Mutating a nanobody against the toxin CcdB

The target is the toxin CcdB from Campylobacterota: MAQFDVYPNPNESSAALFPYLVDITNPLHDDLKLRVVVPLCSDGAAIRHLNPIFTIEGKAVYLSVMDIAGVPASLLSKAPVANLSEKHSEIIDAIDFLLNGF

The starting binder is a 117-residue nanobody: QVQLQESGGGLVQPGGSLRLSCAASGFNIRTATMRWYRQAPGEEREFVAFIYRGIDITNYADSVKGRFTISRDNGKNTLYLQMNSLKPEDTAVYFCVASIGFDTVSWGQGTQVTVSS

Predicted structure:
Amino acid sequence: MAQFDVYPNPNESSAALFPYLVDITNPLHDDLKLRVVVPLCSDGAAIRHLNPIFTIEGKAVYLSVMDIAGVPASLLSKAPVANLSEKHSEIIDAIDFLLNGF
Amino acid sequence: QVQLQESGGGLVQPGGSLRLSCAASGFNIRTATMRWYRQAPGEEREFVAFIYRGIDITNYADSVKGRFTISRDNGKNTLYLQMNSLKPEDTAVYFCVASIGFDTVSWGQGTQVTVSS
Repeated sequence: MAQFDVYPNPNESSAALFPYLVDITNPLHDDLKLRVVVPLCSDGAAIRHLNPIFTIEGKAVYLSVMDIAGVPASLLSKAPVANLSEKHSEIIDAIDFLLNGF
Repeated sequence: QVQLQESGGGLVQPGGSLRLSCAASGFNIRTATMRWYRQAPGEEREFVAFIYRGIDITNYADSVKGRFTISRDNGKNTLYLQMNSLKPEDTAVYFCVASIGFDTVSWGQGTQVTVSS
């Protein structure tokens, strides 16, 4: 698993709204059995500056930073379907906006 | 035992108005991002509006912007959708949706809205 890998949401009941999870955990923490994820949401509810929009498997989804969560690494057992490392600055800027307001 | 119960749907003429309600139990709606979705026959569920948890930041689908207003009454634990200037294209089953996190999403059973001349 690598930072910014995009995984399918394994929770069937919520996957319609949150089809993917982005692993944002820094590689320095790979010894931990925990990952920090941000869900990708499939609705058209993105808020400017807070929720950057990406295309994953041909679908428009947005980074739902307010739903950031720590999860067991075992939750991310499937193969990733994409990697968003080239969007690093957009992801970090959204988290900064959540925390700092700018 | 999160439960969401929609009400207020019905038959209305084009240009008319309806107010949908979603009574929530088993959680405080202030802690959840609340959404309205709709589904017309033979179509996929479509986002309509949301209101962010803990604050009253809202957003709308382009198709309803300016006509629909989402709101909540935390004292009554109830979500609302005020629908004005209704069009035949708004005919659908409307669902109330609550999310507390990516793994805790609850859907209501839906209420039918029919806009016909």

The site on CcdB includes a hydrophobic patch (L17, F18, L21, P39, V71), a loop running from D43 to R48, and the acidic D67. The nanobody meets the patch mainly with CDR3, its third binding loop, and the target loop with CDR1, CDR2 and framework residues. Numbering is sequential along each chain, with no antibody scheme applied.

Every structure and binding outcome here is computed, and none is measured. Each mutant is compared with the reference, meaning the best design so far.

Problem: True or false: the R35M, Y52V, N59W mutant is predicted to bind less tightly than the starting design?

Solution: True, predicted binding weakens. Binder R35 in CDR1 forms a salt bridge with target D43, which methionine cannot do. In CDR2, Y52 rests on target M66, while N59 only grazes the target. The mutant has no reliable pose, and no single mutation can be blamed.

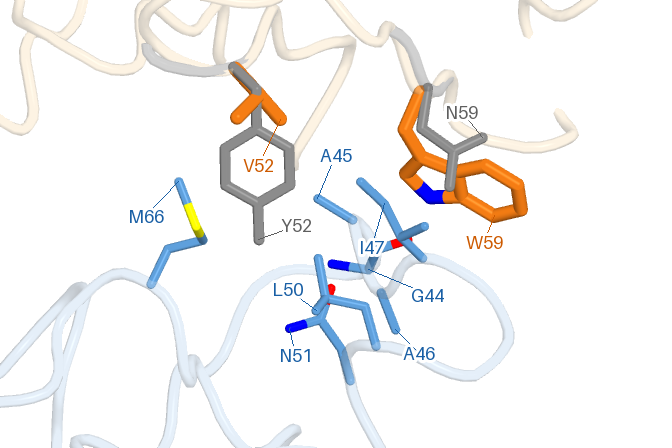
N59W and Y52V laid onto the earlier pose near target A45, I47 and M66, with old side chains gray, new ones orange and target residues blue. Each close-up shows one of several predicted models, with close polar atoms joined by dashes; some don't hold up in repeat predictions, and the text doesn't count them.

Problem: Is F102M bad news for binding?

Solution: Yes, predicted binding suffers. Binder F102 in CDR3 nestles among target F18, L21, P39, V71 and L75. The mutant cannot be placed with confidence, but flexible methionine probably fills this patch less well than a ring.

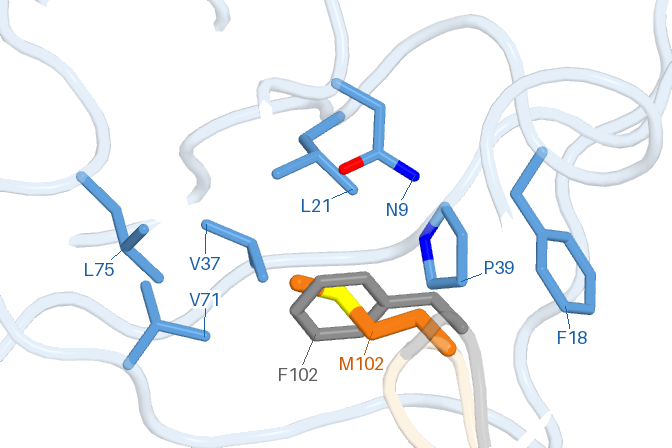
F102M with target F18, L21, P39 and V71.

Problem: True or false: F102V would boost affinity?

Solution: False, computed affinity goes down, and no clear pose emerges. Valine is hydrophobic but short, so it plausibly cannot span the surface that phenylalanine covers.

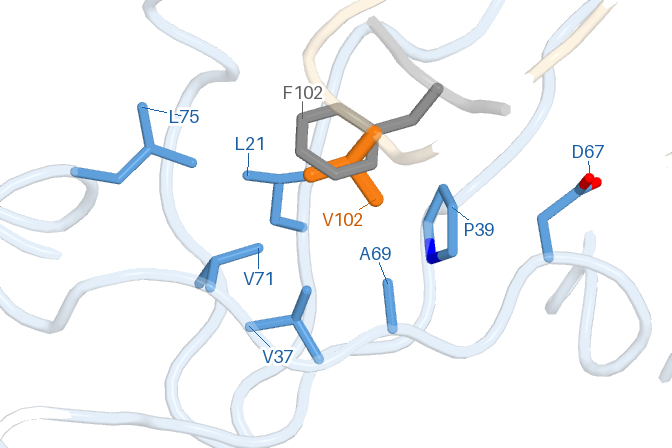
F102V with target L21, P39, V71 and L75.

Problem: True or false: Y52R with G101I would favor binding?

Solution: False, the pair is predicted to disfavor it. Arginine brings charge where tyrosine meets target M66, and isoleucine adds bulk where a CDR3 glycine skims target F18. Either could hurt, and the new contacts are uncertain.

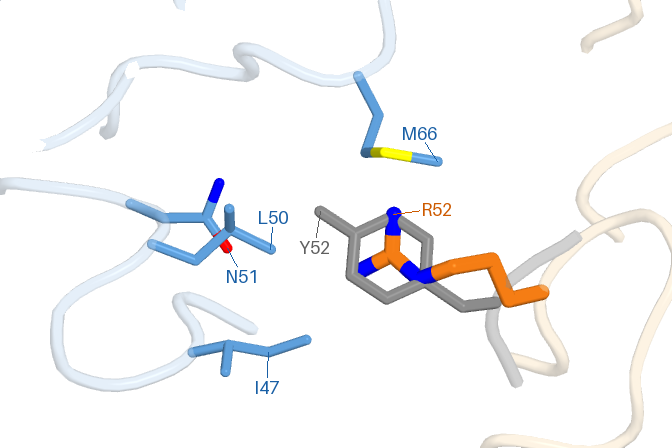
Y52R with target I47, L50, N51 and M66.

Problem: What happens to binding with F50V, F102W and D103I?

Solution: Predicted binding decreases. The mutations shrink a CDR2 ring lying on target A45 and I47, enlarge the ring in the hydrophobic patch, and replace a polar neighbor of target N11. With no dependable pose, their effects stay entangled.

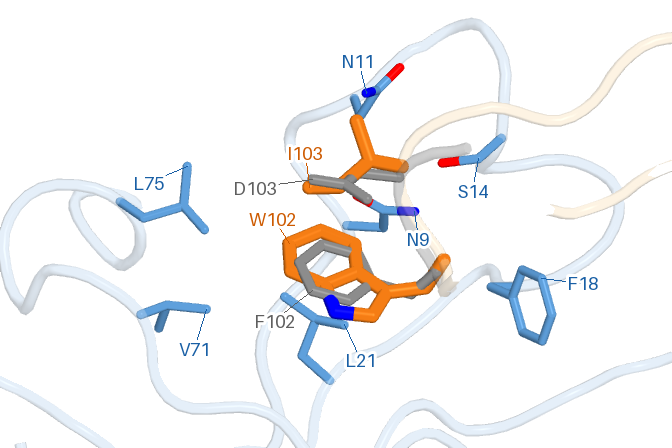
F102W and D103I with target N11, S14, F18 and V71.

Problem: Does F102W alone give better affinity than the reference has?

Solution: Yes, predicted affinity is better, and F102W is carried forward. Tryptophan keeps the backbone hydrogen bond to target S14 and most of the packing, trading target F18 for N9 and P10. A broader ring seems to suit the patch, which points to F50V, D103I or both as the previous mutant's trouble.

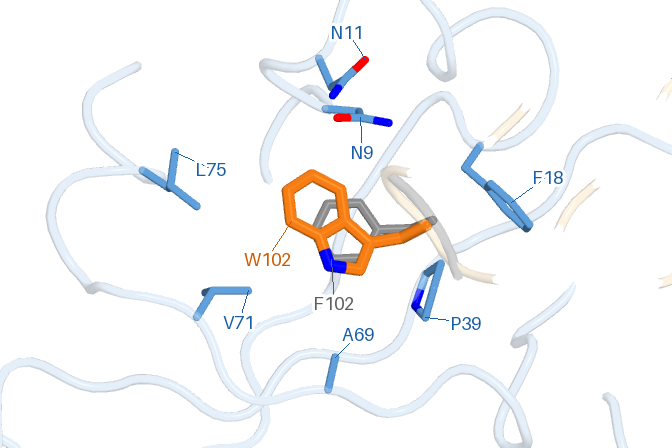
F102W with target N9, F18, P39 and V71.

Problem: True or false: the S99E mutant binds less tightly than the new reference?

Solution: True, it is predicted to bind less tightly. Binder S99 in CDR3 sits against target F18. Glutamate may be repelled by nearby target D67, though there is no trustworthy pose to confirm it.

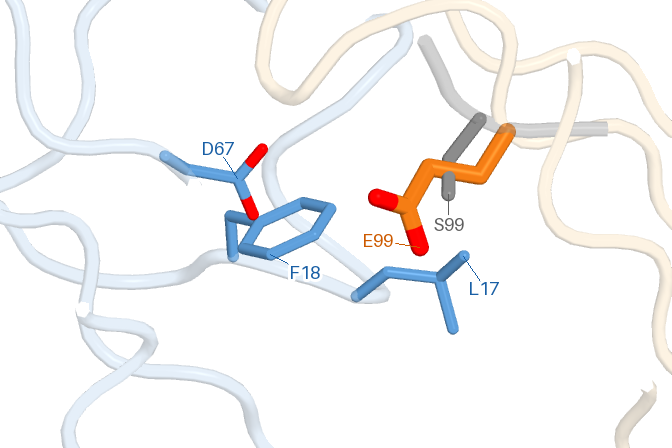
S99E with target L17, F18 and D67.

Problem: Are R35V, S99M and G101S bad news for binding?

Solution: Yes, predicted binding suffers badly. Valine cannot keep the salt bridge to target D43, and both CDR3 positions grow beside target F18. The mutant's placement is unresolved, so the cause is too.

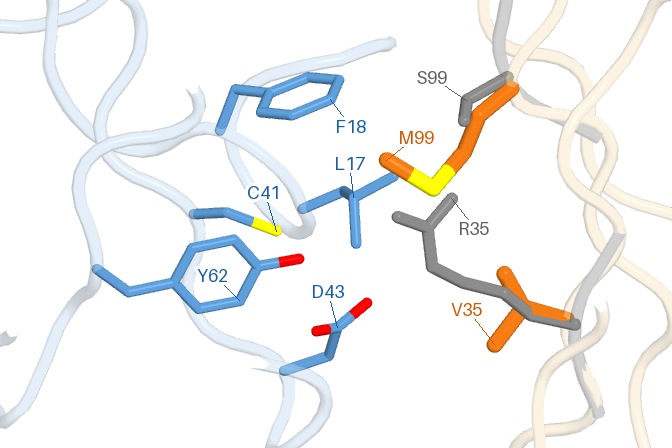
R35V and S99M laid onto the earlier pose near target L17, F18 and D43.

Problem: True or false: S99Y with G101Y would boost affinity?

Solution: False, computed affinity falls sharply, with no convincing pose. Small residues next to target F18 become large rings, and crowding is a reasonable guess.

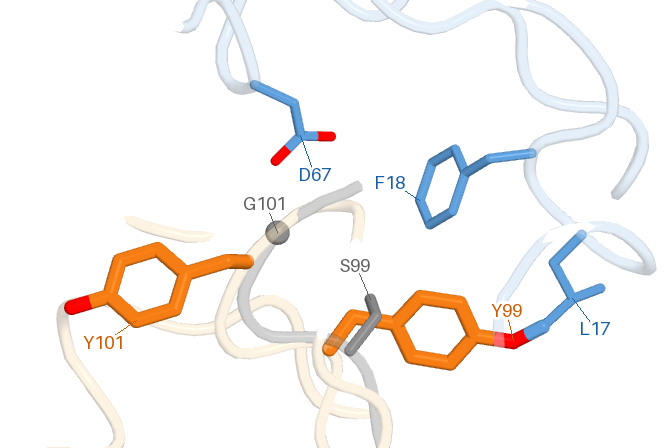
S99Y and G101Y with target L17, F18 and D67.

Problem: True or false: F50L, Y52D and S99R together would favor binding?

Solution: False, they are predicted to disfavor it strongly. The binder gives up rings that touch target A45 and M66 and gains a long, charged side chain by target F18. Lost packing or crowding could be responsible, but the new geometry is uncertain.

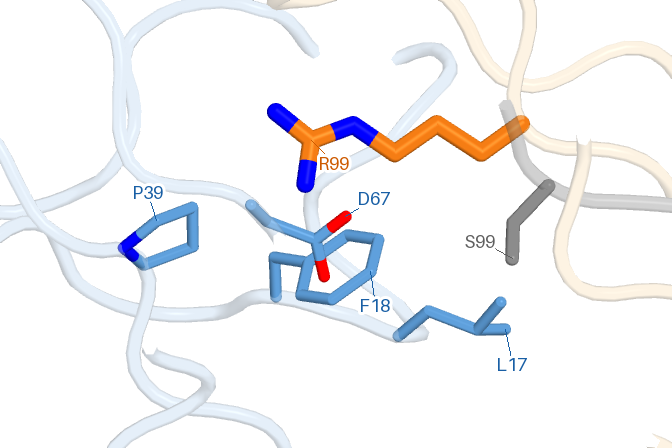
S99R with target L17, F18, P39 and D67.

Problem: What happens to binding with D103E?

Solution: Predicted binding decreases. Binder D103 lies against target N11, and glutamate keeps its charge while adding a carbon. No firm pose results, and the contacts do not explain the drop.

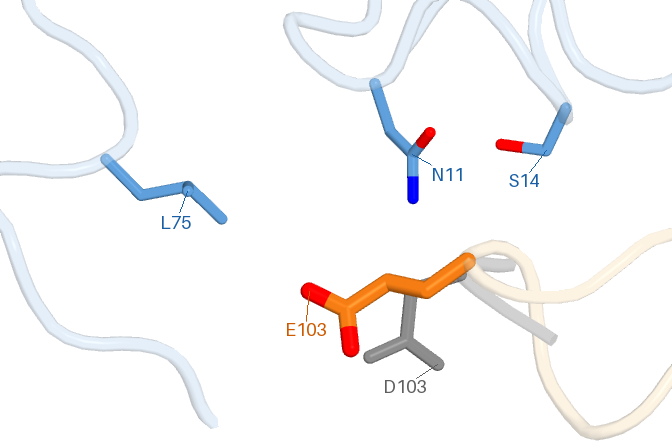
D103E with target N11, S14 and L75.

Problem: Do I57V and G101S give better affinity than the reference has?

Solution: Yes, modelled affinity improves, and both join the reference. In CDR2, V57 settles against target I47, whereas isoleucine has no lasting contact. Binder S101, like glycine, only brushes target F18. The new packing may help, but neither mutation is tested alone.

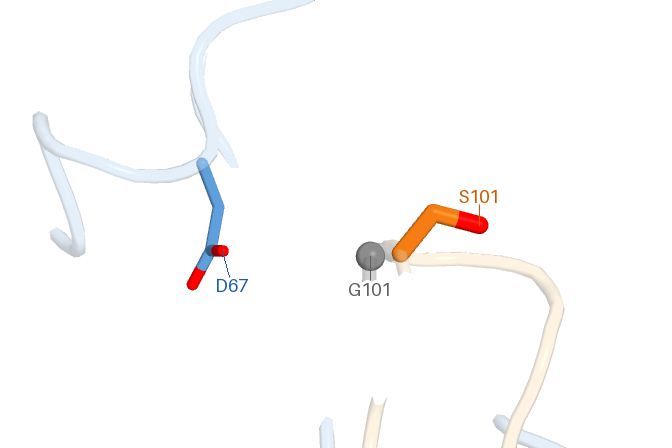
G101S with target D67.

Problem: True or false: the T33N, G54P, S99E mutant binds less tightly than the reference?

Solution: True, predicted binding is weaker. Binder positions 33 and 54 make no steady contact before or after. E99 keeps serine's contact with target F18 but brings negative charge near target D67, and binder R53 loses its salt bridge to that aspartate. Binder W102 also shifts, so charge is only one candidate cause.

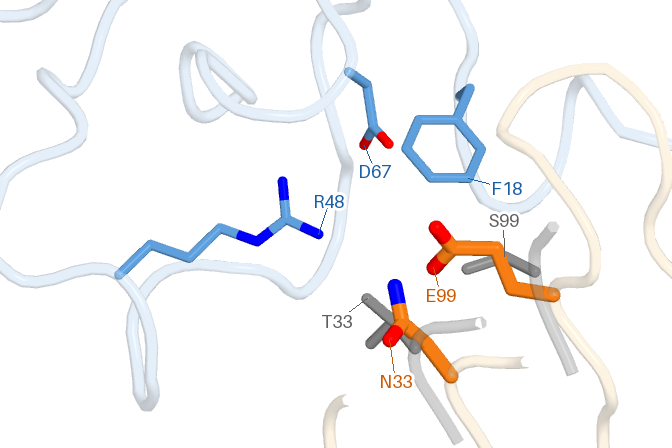
S99E and T33N with target F18, R48 and D67.

Problem: Are Y52N, R53K and I55G bad news for binding?

Solution: No, predicted binding rises, and all three are kept. Binder Y52's packing on target I47 and M66 disappears, as do its hydrogen bond and R53's salt bridge, and none of the new residues holds a contact. Elsewhere, binder N59 gains a hydrogen bond to the target A45 backbone, F50 moves from target I47 to A46, and W102 regains target F18. This resettling may outweigh the losses.

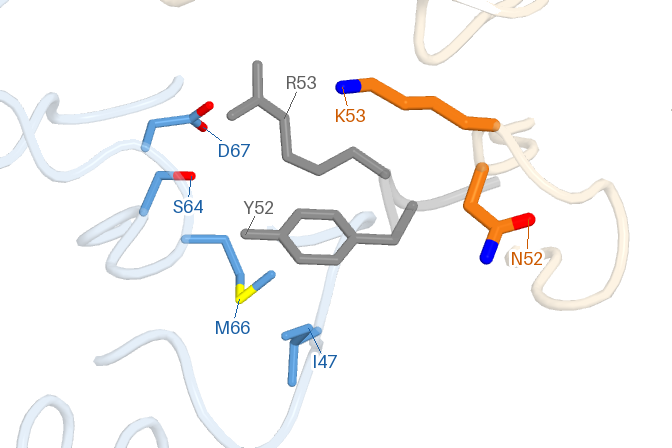
Y52N and R53K with target I47, M66 and D67.

Problem: True or false: N52Y with S99E would boost affinity?

Solution: False, computed affinity goes down. The restored tyrosine hardly reaches target M66, while E99 presses on target F18 close to D67. Binder F47, F50 and N59 lose contacts with target A45 and A46, suggesting a looser hold on that loop.

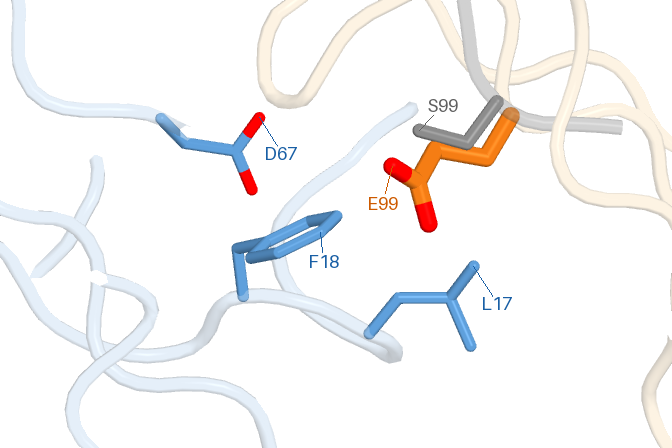
S99E with target L17, F18 and D67.

Problem: True or false: R35P with S99D would favor binding?

Solution: False, predicted binding is far weaker, with no reliable pose. Proline removes the salt bridge to target D43 and may distort the binder's strand, while aspartate probably adds negative charge near target D67.

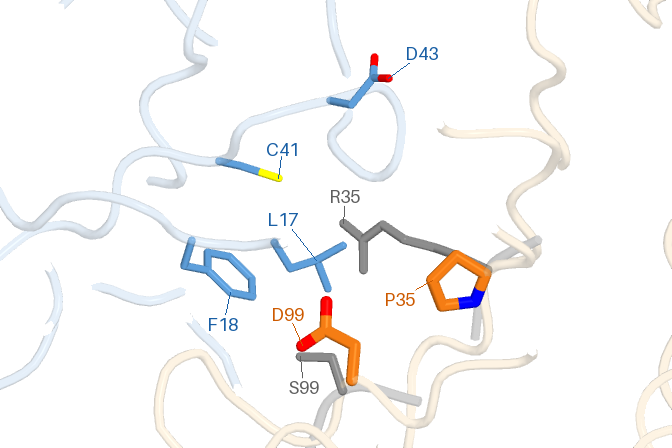
R35P and S99D with target L17, F18 and D43.

Problem: What happens to binding with T33N, S99E and D103E?

Solution: Predicted binding increases, and all three are kept. Binder N33 has no steady contact, and E103 retains the backbone hydrogen bond to target N11. E99 lies against target L17 and F18, which serine only grazes, though it remains near target D67. Binder W102 trades target N9 and L75 for D67 and A69. S99E and D103E each lose alone in an earlier reference, and the contacts do not fully explain the reversal. The altered CDR2 may matter.

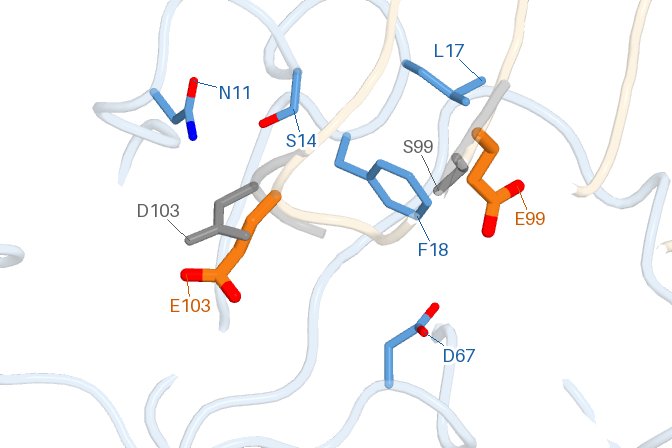
S99E and D103E with target N11, L17, F18 and D67.

This mutant is the best design overall, with a confident modelled interface and far better predicted binding than the start. It carries T33N, Y52N, R53K, I55G, I57V, S99E, G101S, F102W and D103E: QVQLQESGGGLVQPGGSLRLSCAASGFNIRTANMRWYRQAPGEEREFVAFINKGGDVTNYADSVKGRFTISRDNGKNTLYLQMNSLKPEDTAVYFCVAEISWETVSWGQGTQVTVSS

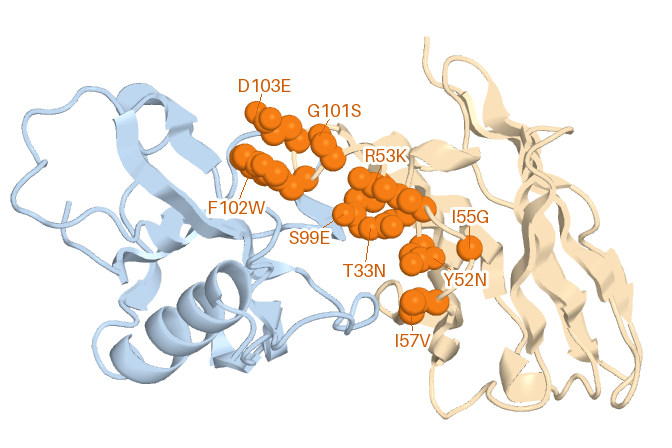
The final complex, with the target pale blue, the binder pale orange and side chains that differ from the start as orange spheres.

For this target, the predictions favor a large aromatic at binder position 102, set into the patch around target F18, L21, P39 and V71. Tryptophan does better than phenylalanine, and methionine and valine do worse. Binder V105 extends the hydrophobic cover, while backbone hydrogen bonds tie positions 102 and 103 to target S14 and N11.

Along the target loop, the favored design keeps a positive R35 facing target D43, with aromatic binder residues Y37, F47 and F50 alongside and polar N59 bonded to target A45. Binder E44 and D56 form salt bridges with target K59 and R48, though neither is tested by mutation. Every mutant that replaces binder R35 or F50 fares worse, always with other mutations present.

The predictions argue for keeping those residues and avoiding bulky combinations at binder positions 99 and 101. Glutamate at 99 calls for caution: it sits near target D67 and comes out ahead in only one combination, so it needs judging together with the rest of the binder.